Substitutions in a nanobody against a Bacteroidota carrier domain-containing protein

The starting design is a 118-residue nanobody (VHH) that sits against a largely helical face of its target, a carrier domain-containing protein from Bacteroidota. The structures and binding effects here are computed estimates, and confirming them would take experiments.

Target sequence, possibly one domain of the protein: MCEKIILQRISDLSDTIVSDIKIDYSFEDDLKFDNLDLAELFMDLEAKLKITMDYNMLYEIKTVGDLILYIKKIN

Starting design: EVQLVESGGGLVQPGGSLRLSCTASGMEFDKSLVGWYRQAPGNQRELAATIKGDSTPMYADSVKGRFTISRDKNTVYLQMNSLKPEDTAVYYCHLFTFTYDQELNLYWGQGTQVTVSS

Co-folded model of the target and the binder:
């Protein structure tokens, strides 16, 4: 299931363990990601899931749930 | 405009080492995200390693323990040890930056060939 992979990669790039990550968590406010942190997550997810992501989505994706829905749409 | 120049590729025997360099003109790497990607013939381009500022680097599982990414002001390096035939690919430096007005800019180098063959 891609959700588990996504949450694990977020945990690996943050100070937050996977069990504490909620789908309504904000990348900026809850996870403390800046734009480059989110871009790094995109790079990692492309590699792990073998998908191509649209980096313009960095402007649109605000929460963990936003990212999961986006990846489900393109996967 | 930022330009990326890669170097250091070549032909090497299995078990050998190579060091790739990616030099950026027009900026310093300490506030940017740089990845080394690779693409073997017939395969998708894959990420090998990333470095962002002073953060701990990330590595693909296939290269962890054998490759080391590092940087100085203007150059990002990929030290590749214990090379295997499976590491044969064109290696690309990829740079992510944001402008003052938060516009994303992506830059790719031209690629450098690494061939691991006995």
């Amino acid at each position: 299931m891609c959700e588990k992979i996504i949450l694990q990669r977020i945990s690996d790039l943050s100070d937050t363990i996977v069990s504490d990550i909620k789908i309504d968590y904000s990348f900026e406010d809850d996870l403390k990601f800046d734009n480059l942190d989110l871009a790094e997550l995109f790079m990692d997810l492309e590699a792990k899931l073998k998908i191509t992501m649209d980096y313009n989505m960095l402007y649109e994706i605000k929460t963990v749930g936003d990212l999961i829905l986006y990846i489900k749409k393109i996967n | 405009e930022v330009q990326l120049v890669e170097s250091g590729g070549g032909l090497v025997q299995p078990g050998g080492s190579l060091r790739l360099s990616c030099t950026a003109s027009g900026m310093e790497f300490d506030k940017s995200l740089v990845g080394w990607y690779r693409q073997a013939p017939g395969n998708q381009r894959e990420l090998a390693a990333t470095i962002k500022g002073d953060s701990t680097p990330m590595y693909a599982d296939s290269v962890k323990g054998r490759f080391t990414i590092s940087r100085d002001k203007n150059t990002v390096y990929l030290q590749m040890n214990s090379l295997k035939p499976e590491d044969t690919a064109v290696y690309y430096c990829h740079l992510f930056t944001f402008t003052y007005d938060q516009e994303l800019n992506l830059y790719w180098g031209q690629g450098t060939q690494v061939t691991v063959s006995s």

Numbering is sequential along each chain and follows no antibody scheme. The binder's Leu33 (CDR1), Tyr37 and Leu47 (framework), Thr50 (CDR2) and Phe96 (CDR3) gather around target Met43. Binder Lys52 (CDR2) and Asp61 (framework) form salt bridges with target Asp37 and Lys48, respectively, while Met58 (CDR2) lies against target Leu13, Glu40 and Asp44. The binder's CDR3 also reaches target Asn35, Leu36, Tyr55, Leu58 and Tyr59. Each mutant is made from the running best, initially this design, and compared with it.

1. Could K31N with L106K boost predicted binding? Binder Lys31 in CDR1 grazes target Leu36, and Leu106 in CDR3 grazes target Tyr55. Prediction: No, binding likely stays level. Asn31 and Lys106 make the same glancing contacts, which suggests that neither carries much of the interface in this pose. The starting design remains the running best.

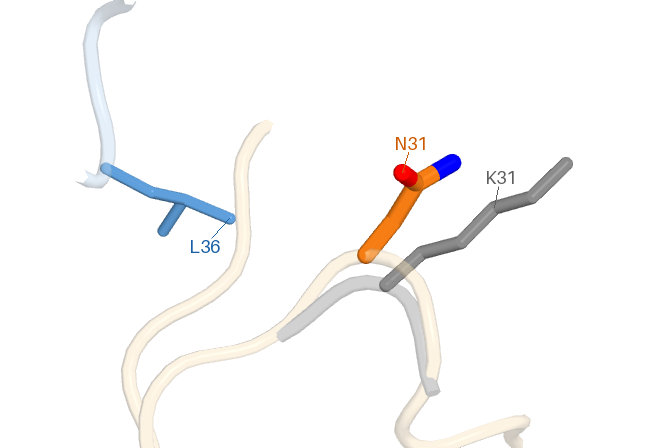
K31N beside target Leu36, with the old side chain gray, the new one orange and target residues blue, as in every close-up. Here and below, any dashes link polar atoms that lie close in one sampled model; the text counts only contacts that most of the models share.

2. Tell me what F96M does to computed affinity. The ring of binder Phe96 in CDR3 rests on target Ala39, Met43 and Tyr55. Prediction: Raises it. Met96 keeps only the packing against Tyr55, so the contacts alone do not explain the gain. A slimmer, flexible hydrophobic side chain may fit this space more comfortably than a rigid ring. F96M is carried forward.

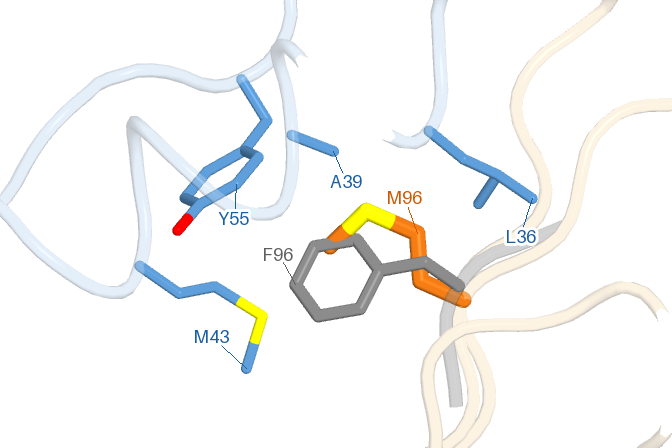
F96M with target Leu36, Ala39, Met43 and Tyr55.

3. What's the binding verdict on L106K alone? In the running best, binder Leu106 has no lasting contact with the target. Prediction: Indifferent, with no real change expected. Lys106 lies against target Tyr55, and binder Leu47, Lys52 and Met58 gain packing on target Ala47, Asp37 and Leu13, respectively. These extra contacts bring no clear advantage, and the substitution is set aside.

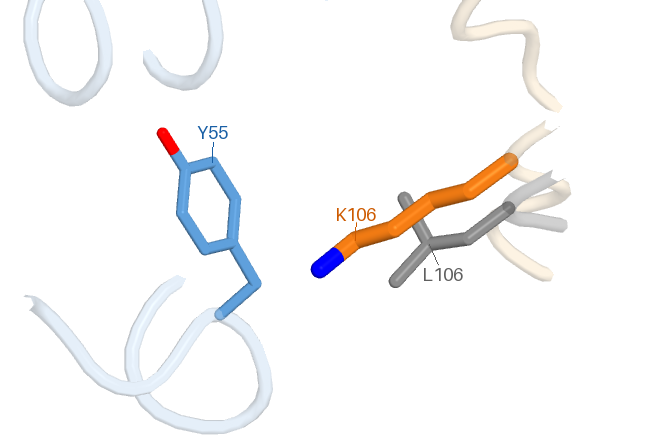
L106K beside target Tyr55.

4. Could M58I with M96L strengthen modelled binding? Binder Met58 in CDR2 rests against target Asp44, and Met96 against target Tyr55. Prediction: Yes, the pair likely boosts binding. Ile58 covers target Glu40 as well as Asp44, while Leu96 reaches target Ala39, Met43 and Tyr55. Binder Tyr37 trades packing on Met43 for a hydrogen bond to target Glu46, and binder Lys64 comes near the like-charged target Lys48. Branched side chains may fill these spaces more snugly than methionine, though neither can be credited alone. Both enter the running best.

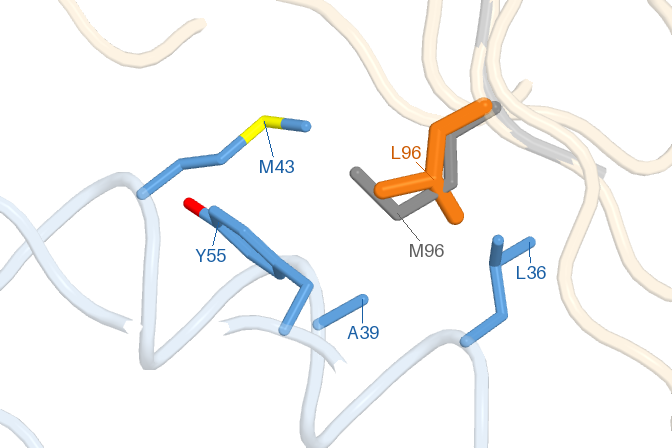
M96L with target Leu36, Ala39, Met43 and Tyr55.

5. Tell me what E103K does to predicted affinity. Binder Glu103 in CDR3 only brushes target Tyr59. Prediction: Leaves it about unchanged. Lys103 brushes the same residue, and binder Tyr37 loses its hydrogen bond to target Glu46. Tolerance of a charge reversal suggests that this side chain faces mostly solvent. The running best keeps Glu103.

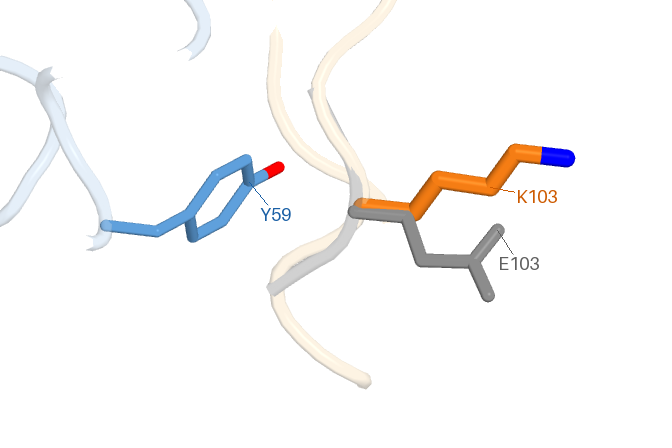
E103K beside target Tyr59.

6. What's the binding verdict on Q102G? Binder Gln102 in CDR3 hydrogen bonds to target Asn35 and, through its backbone, to target Tyr59. Prediction: Indifferent, with binding expected to hold steady. Gly102 makes only faint contact with either residue. The lost bonds may be worth little because water competes well for exposed polar groups. Gln102 stays.

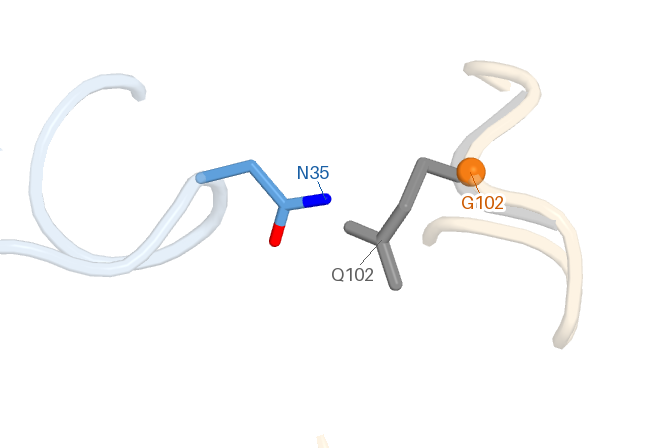
Q102G beside target Asn35.

7. Could L33F with F98L boost computed affinity? Binder Leu33 in CDR1 nestles against target Leu36, Ala39, Glu40 and Met43, while Phe98 in CDR3 covers target Asn35 and Leu36. Prediction: No, it likely reduces binding sharply. Phe33 loses Ala39, and Leu98 adds target Asp34. Despite new CDR3 contacts with Asn35 and Leu36, binder Lys52 loses its salt bridge to target Asp37 and its packing on Leu36 and Glu40. A bulkier residue at 33 may push the target away from CDR2, but F98L could share the blame. Both are discarded.

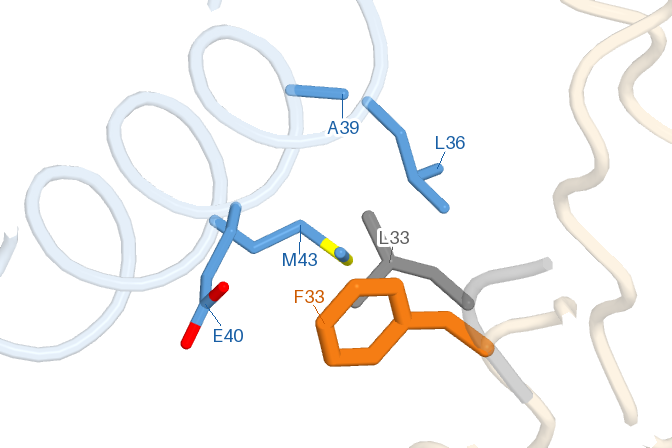
L33F with target Leu36, Ala39, Glu40 and Met43.

8. Tell me what S32R with L104Q does to modelled affinity. Binder Ser32 in CDR1 skims target Leu36. Leu104 in CDR3 lies against target Tyr55, Leu58 and Tyr59, with a backbone hydrogen bond to Tyr59. Prediction: Lowers it greatly. The mutant finds no reliable binding position, so its contacts cannot be read. Polar glutamine may suit that hydrophobic patch poorly, or arginine may crowd the space serine occupied. Neither is kept.

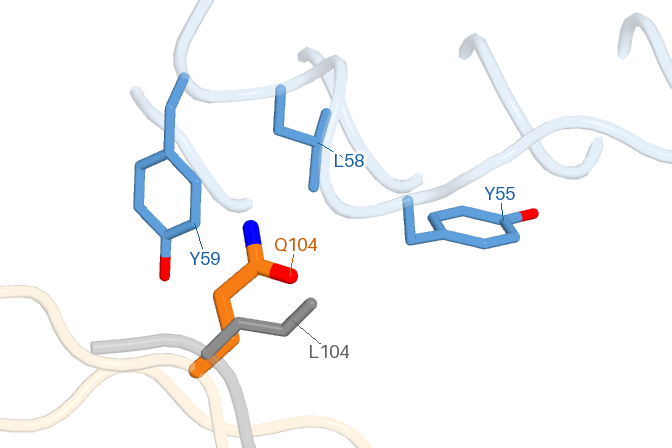
L104Q, with the mutant laid onto the running best's pose, beside target Tyr55, Leu58 and Tyr59.

9. What's the binding verdict on K31R? Binder Lys31 makes only passing contact with target Leu36. Prediction: Indifferent, with no real change expected. Arg31 reaches target Asp34 and forms a salt bridge. An ion pair at the rim may barely repay the cost of shedding water and restraining a long side chain. The running best keeps Lys31.

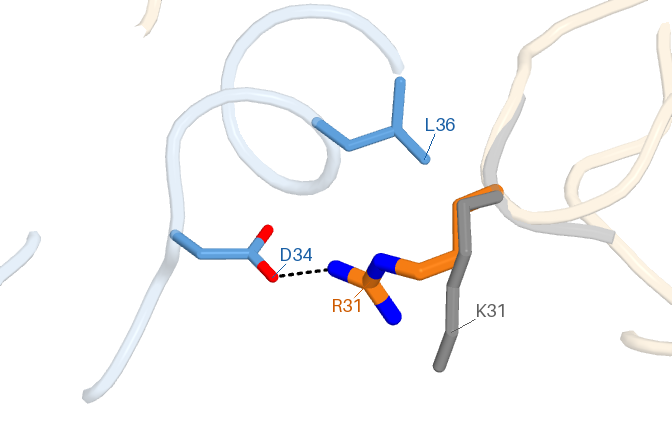
K31R with target Asp34 and Leu36.

10. Could T50V with L104Y improve predicted binding? Binder Thr50 in CDR2 rests on target Met43. Leu104 contacts target Tyr55, Leu58 and Tyr59, and its backbone hydrogen bonds to Tyr59. Prediction: No, it likely reduces binding. Val50 still meets Met43, while Tyr104 keeps leucine's contacts and adds packing and a hydrogen bond with target Asn56. However, binder Leu47 slips off Met43, and binder Tyr37 loses its bond to target Glu46. The larger ring or the missing threonine hydroxyl may shift how the framework sits. The pair is dropped.

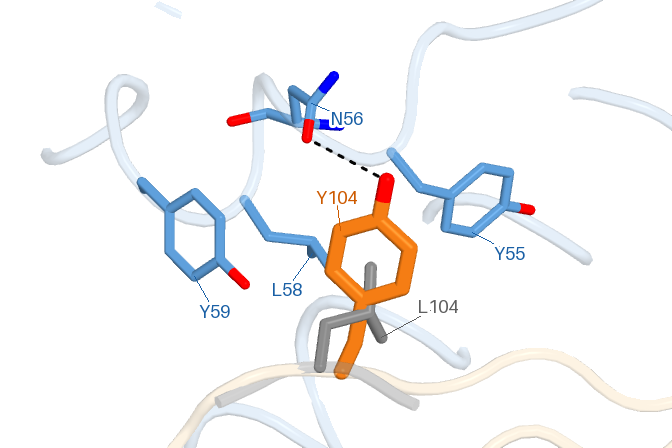
L104Y with target Tyr55, Asn56, Leu58 and Tyr59.

11. Tell me what T56S with I58R does to computed affinity. In CDR2, binder Thr56 grazes target Glu40, and Ile58 rests on target Glu40 and Asp44. Prediction: Lowers it. Ser56 has no persistent contact. Arg58 forms a salt bridge with Glu40, lies on target Leu13 and hydrogen bonds to the backbone of target Asp12, but leaves Asp44. Elsewhere, binder Leu33 loses target Leu36, and binder Tyr37 swaps target Glu46 for Met43. The new polar contacts may not make up for isoleucine's close fit, although T56S could contribute. Neither is carried forward.

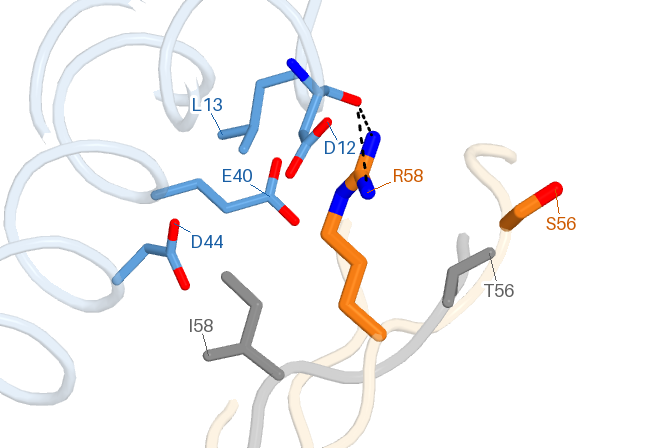
I58R and T56S with target Asp12, Leu13, Glu40 and Asp44.

12. What's the binding verdict on K31S? Binder Lys31 sits at the very edge of contact with target Leu36. Prediction: Indifferent, with binding expected to stay about the same. Ser31 is just as loosely engaged. Together with the asparagine and arginine mutants, this suggests that position 31 accepts polar side chains of varied length and charge. Lys31 remains.

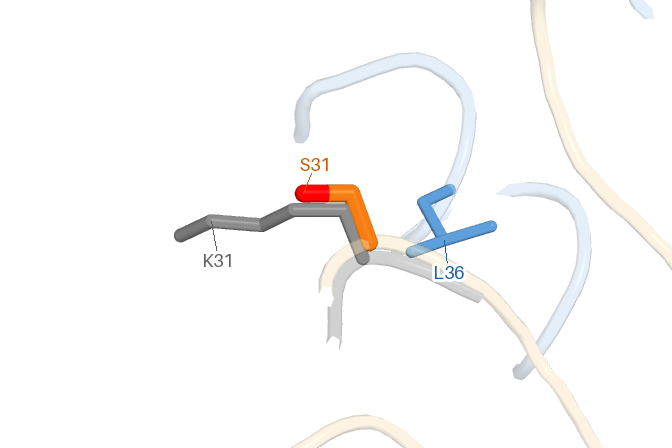
K31S beside target Leu36.

13. Could I58K boost modelled affinity? Binder Ile58 lies against the acidic target residues Glu40 and Asp44. Prediction: No, it likely weakens binding. Lys58 merely skims target Leu13 and Glu40, forming no salt bridge. Binder Thr50 loses target Met43, binder Asp61 loses its salt bridge to target Lys48, and binder Tyr37 moves from target Glu46 to Met43. Compact packing seems more useful here than an opposite charge, so Ile58 stays.

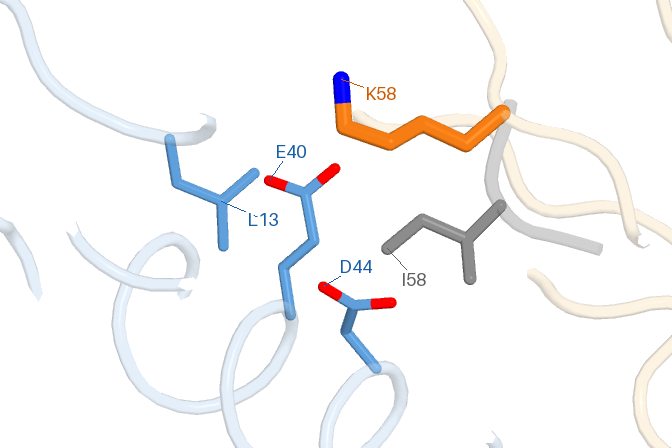
I58K with target Leu13, Glu40 and Asp44.

14. Tell me what L96W does to predicted affinity. Binder Leu96 fits against target Ala39, Met43 and Tyr55. Prediction: Lowers it. Trp96 keeps Ala39 and Tyr55 but exchanges Met43 for target Leu58. The rest of CDR3 rearranges its contacts: Phe98 and Gln102 lose target Asn35, and Leu104 leaves Tyr55 for Asn35. The large ring probably crowds the loop, consistent with the earlier gain on replacing phenylalanine. The running best keeps Leu96.

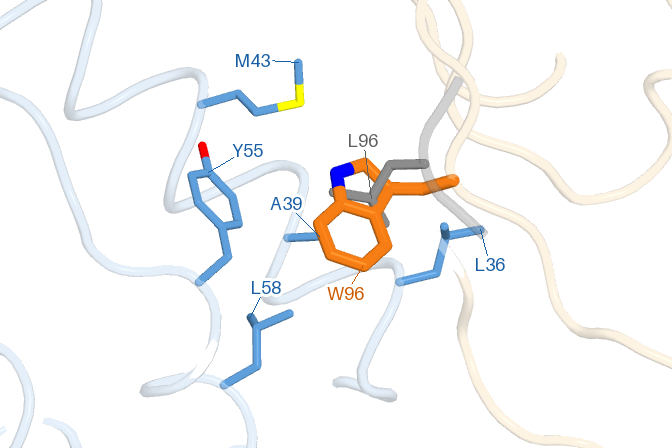
L96W with target Leu36, Ala39, Met43, Tyr55 and Leu58.

15. What's the binding verdict on L33V with K52Y? Binder Leu33 contacts target Leu36, Ala39, Glu40 and Met43. Lys52 lies along Leu36 and Glu40, forming salt bridges with target Asp37 and Glu40. Prediction: Unfavorable, with much weaker binding expected. The shorter Val33 retains only Leu36 and Met43. Tyr52 hydrogen bonds to target Asp34 and rests on Asp34, Leu36 and Asp37, while binder Phe98 gains target Leu58 and Tyr59. Lost charge pairing and thinner packing are both plausible causes, which this mutant cannot separate. Both substitutions are discarded.

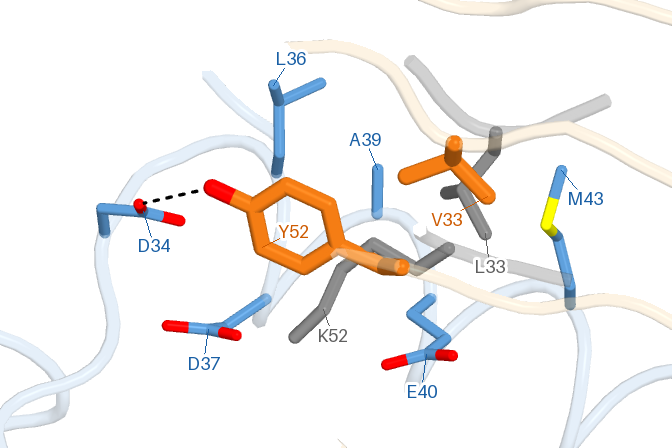
K52Y and L33V with target Asp34, Leu36, Asp37, Ala39, Glu40 and Met43.

16. Could L106K boost computed affinity now that the binder has Ile58 and Leu96? Binder Leu106 makes no sustained contact with the target. Prediction: Yes, it likely boosts binding. Lys106 settles against target Tyr55. Binder Tyr37 gives up target Glu46 to rest on target Met43, which binder Leu96 leaves. Lysine's long chain can lie along an aromatic ring while its charge stays in water, but that same contact brought no gain in mutant 3. The benefit may therefore depend on the residues at 58 and 96. L106K joins the running best.

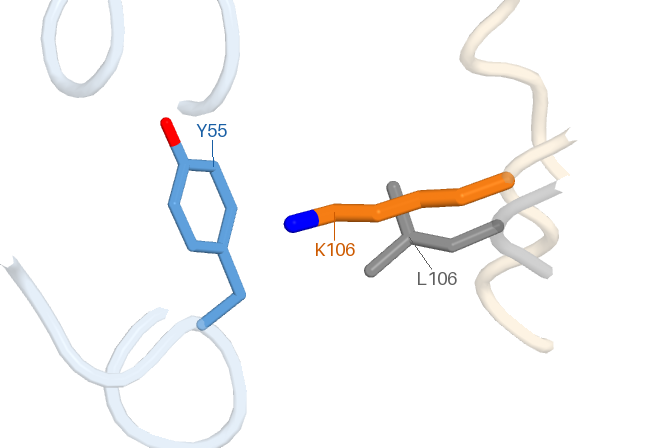
L106K beside target Tyr55.

17. Tell me what I58R alone does to modelled affinity. Binder Ile58 still rests on target Glu40 and Asp44. Prediction: Lowers it. Arg58 forms a salt bridge with Asp44 and a hydrogen bond to the backbone of target Asp12, but approaches the like-charged target Arg9. Binder Thr50 loses target Met43, and binder Leu96 shifts from target Ala39 to Met43. Repulsion may contribute, though the explanation that fits all the basic substitutions here is the loss of compact hydrophobic packing. Ile58 is retained.

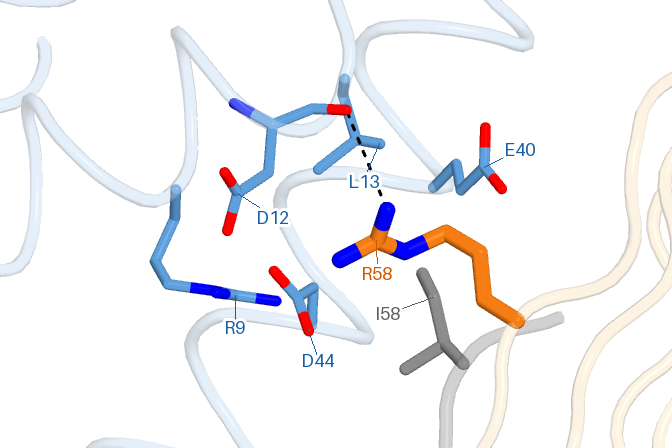
I58R with target Arg9, Asp12, Leu13, Glu40 and Asp44.

18. What's the binding verdict on K52Y alone? Binder Lys52 lies against target Leu36 and Glu40 and pairs its charge with target Asp37 and Glu40. Prediction: Unfavorable, with far weaker binding expected. No dependable pose emerges. Tyrosine at 52 is thus enough for a large predicted loss without L33V, probably because a bulky neutral ring cannot replace a slender cation beside these acids. Lys52 stays.

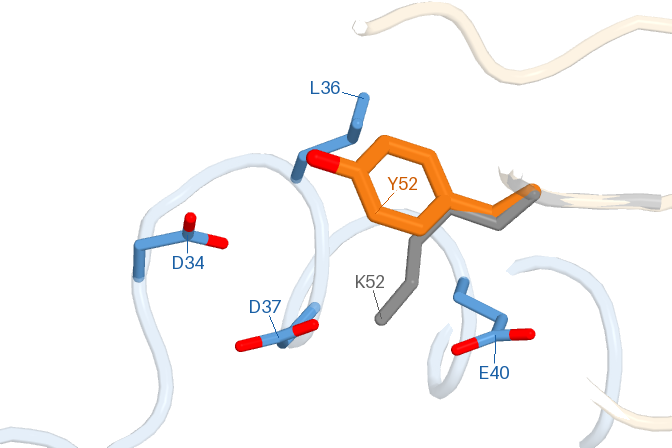
K52Y, with the mutant laid onto the running best's pose, beside target Asp34, Leu36, Asp37 and Glu40.

19. Could K52R boost predicted affinity? Binder Lys52 combines packing on target Leu36 and Glu40 with salt bridges to target Asp37 and Glu40. Prediction: No, it likely reduces binding, though less than tyrosine does. Arg52 preserves the salt bridges and the Leu36 contact but no longer packs against Glu40. Its broad, flat tip may fit less neatly, suggesting that shape matters here as well as charge. The running best keeps Lys52.

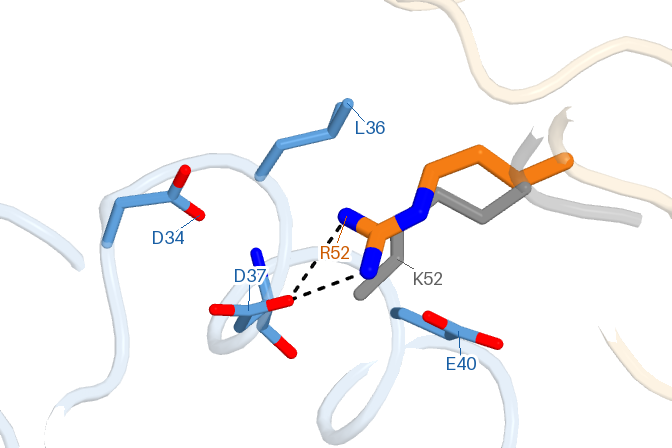
K52R with target Asp34, Leu36, Asp37 and Glu40.

The overall best is mutant 16, which differs from the start by M58I, F96L and L106K. It is predicted to bind far better than the starting design, and its interface is modelled with confidence.

Final design: EVQLVESGGGLVQPGGSLRLSCTASGMEFDKSLVGWYRQAPGNQRELAATIKGDSTPIYADSVKGRFTISRDKNTVYLQMNSLKPEDTAVYYCHLLTFTYDQELNKYWGQGTQVTVSS

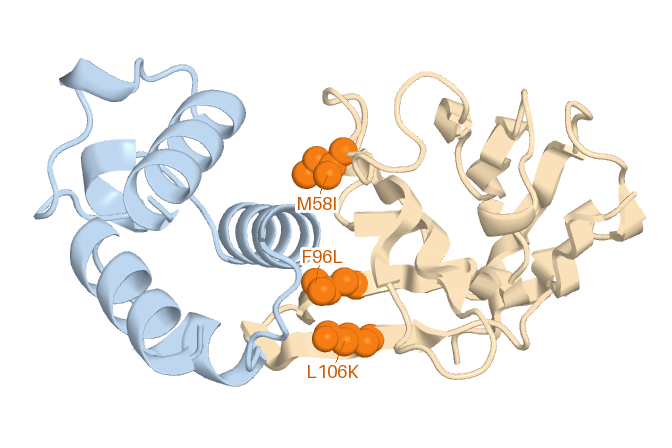
The whole final complex, with the target pale blue, the binder pale orange and the side chains that differ from the start as orange spheres.

What does this target want from a binder? The predictions favor close, moderately sized hydrophobic packing around target Leu36, Ala39, Met43 and Tyr55, with a lysine facing target Asp37 and Glu40. On the binder, that means Lys52 and an aliphatic residue such as leucine at 96, with Leu33, Tyr37, Leu47 and Thr50 surrounding target Met43. Position 58 does best with compact isoleucine despite its acidic neighbors, and Lys106 against target Tyr55 helps in the presence of Ile58 and Leu96. Binder Asp61 pairs with target Lys48 in the final model but is never varied. Keeping binder Leu33, Phe98 and Leu104 is prudent, although they are changed only in paired substitutions.

The predictions disfavor tyrosine or arginine at binder position 52, long basic side chains at 58 and aromatic bulk at 96. Binder positions 31, 102 and 103 tolerate the changes tried, and an added salt bridge or hydrogen bond is no guarantee of stronger predicted binding.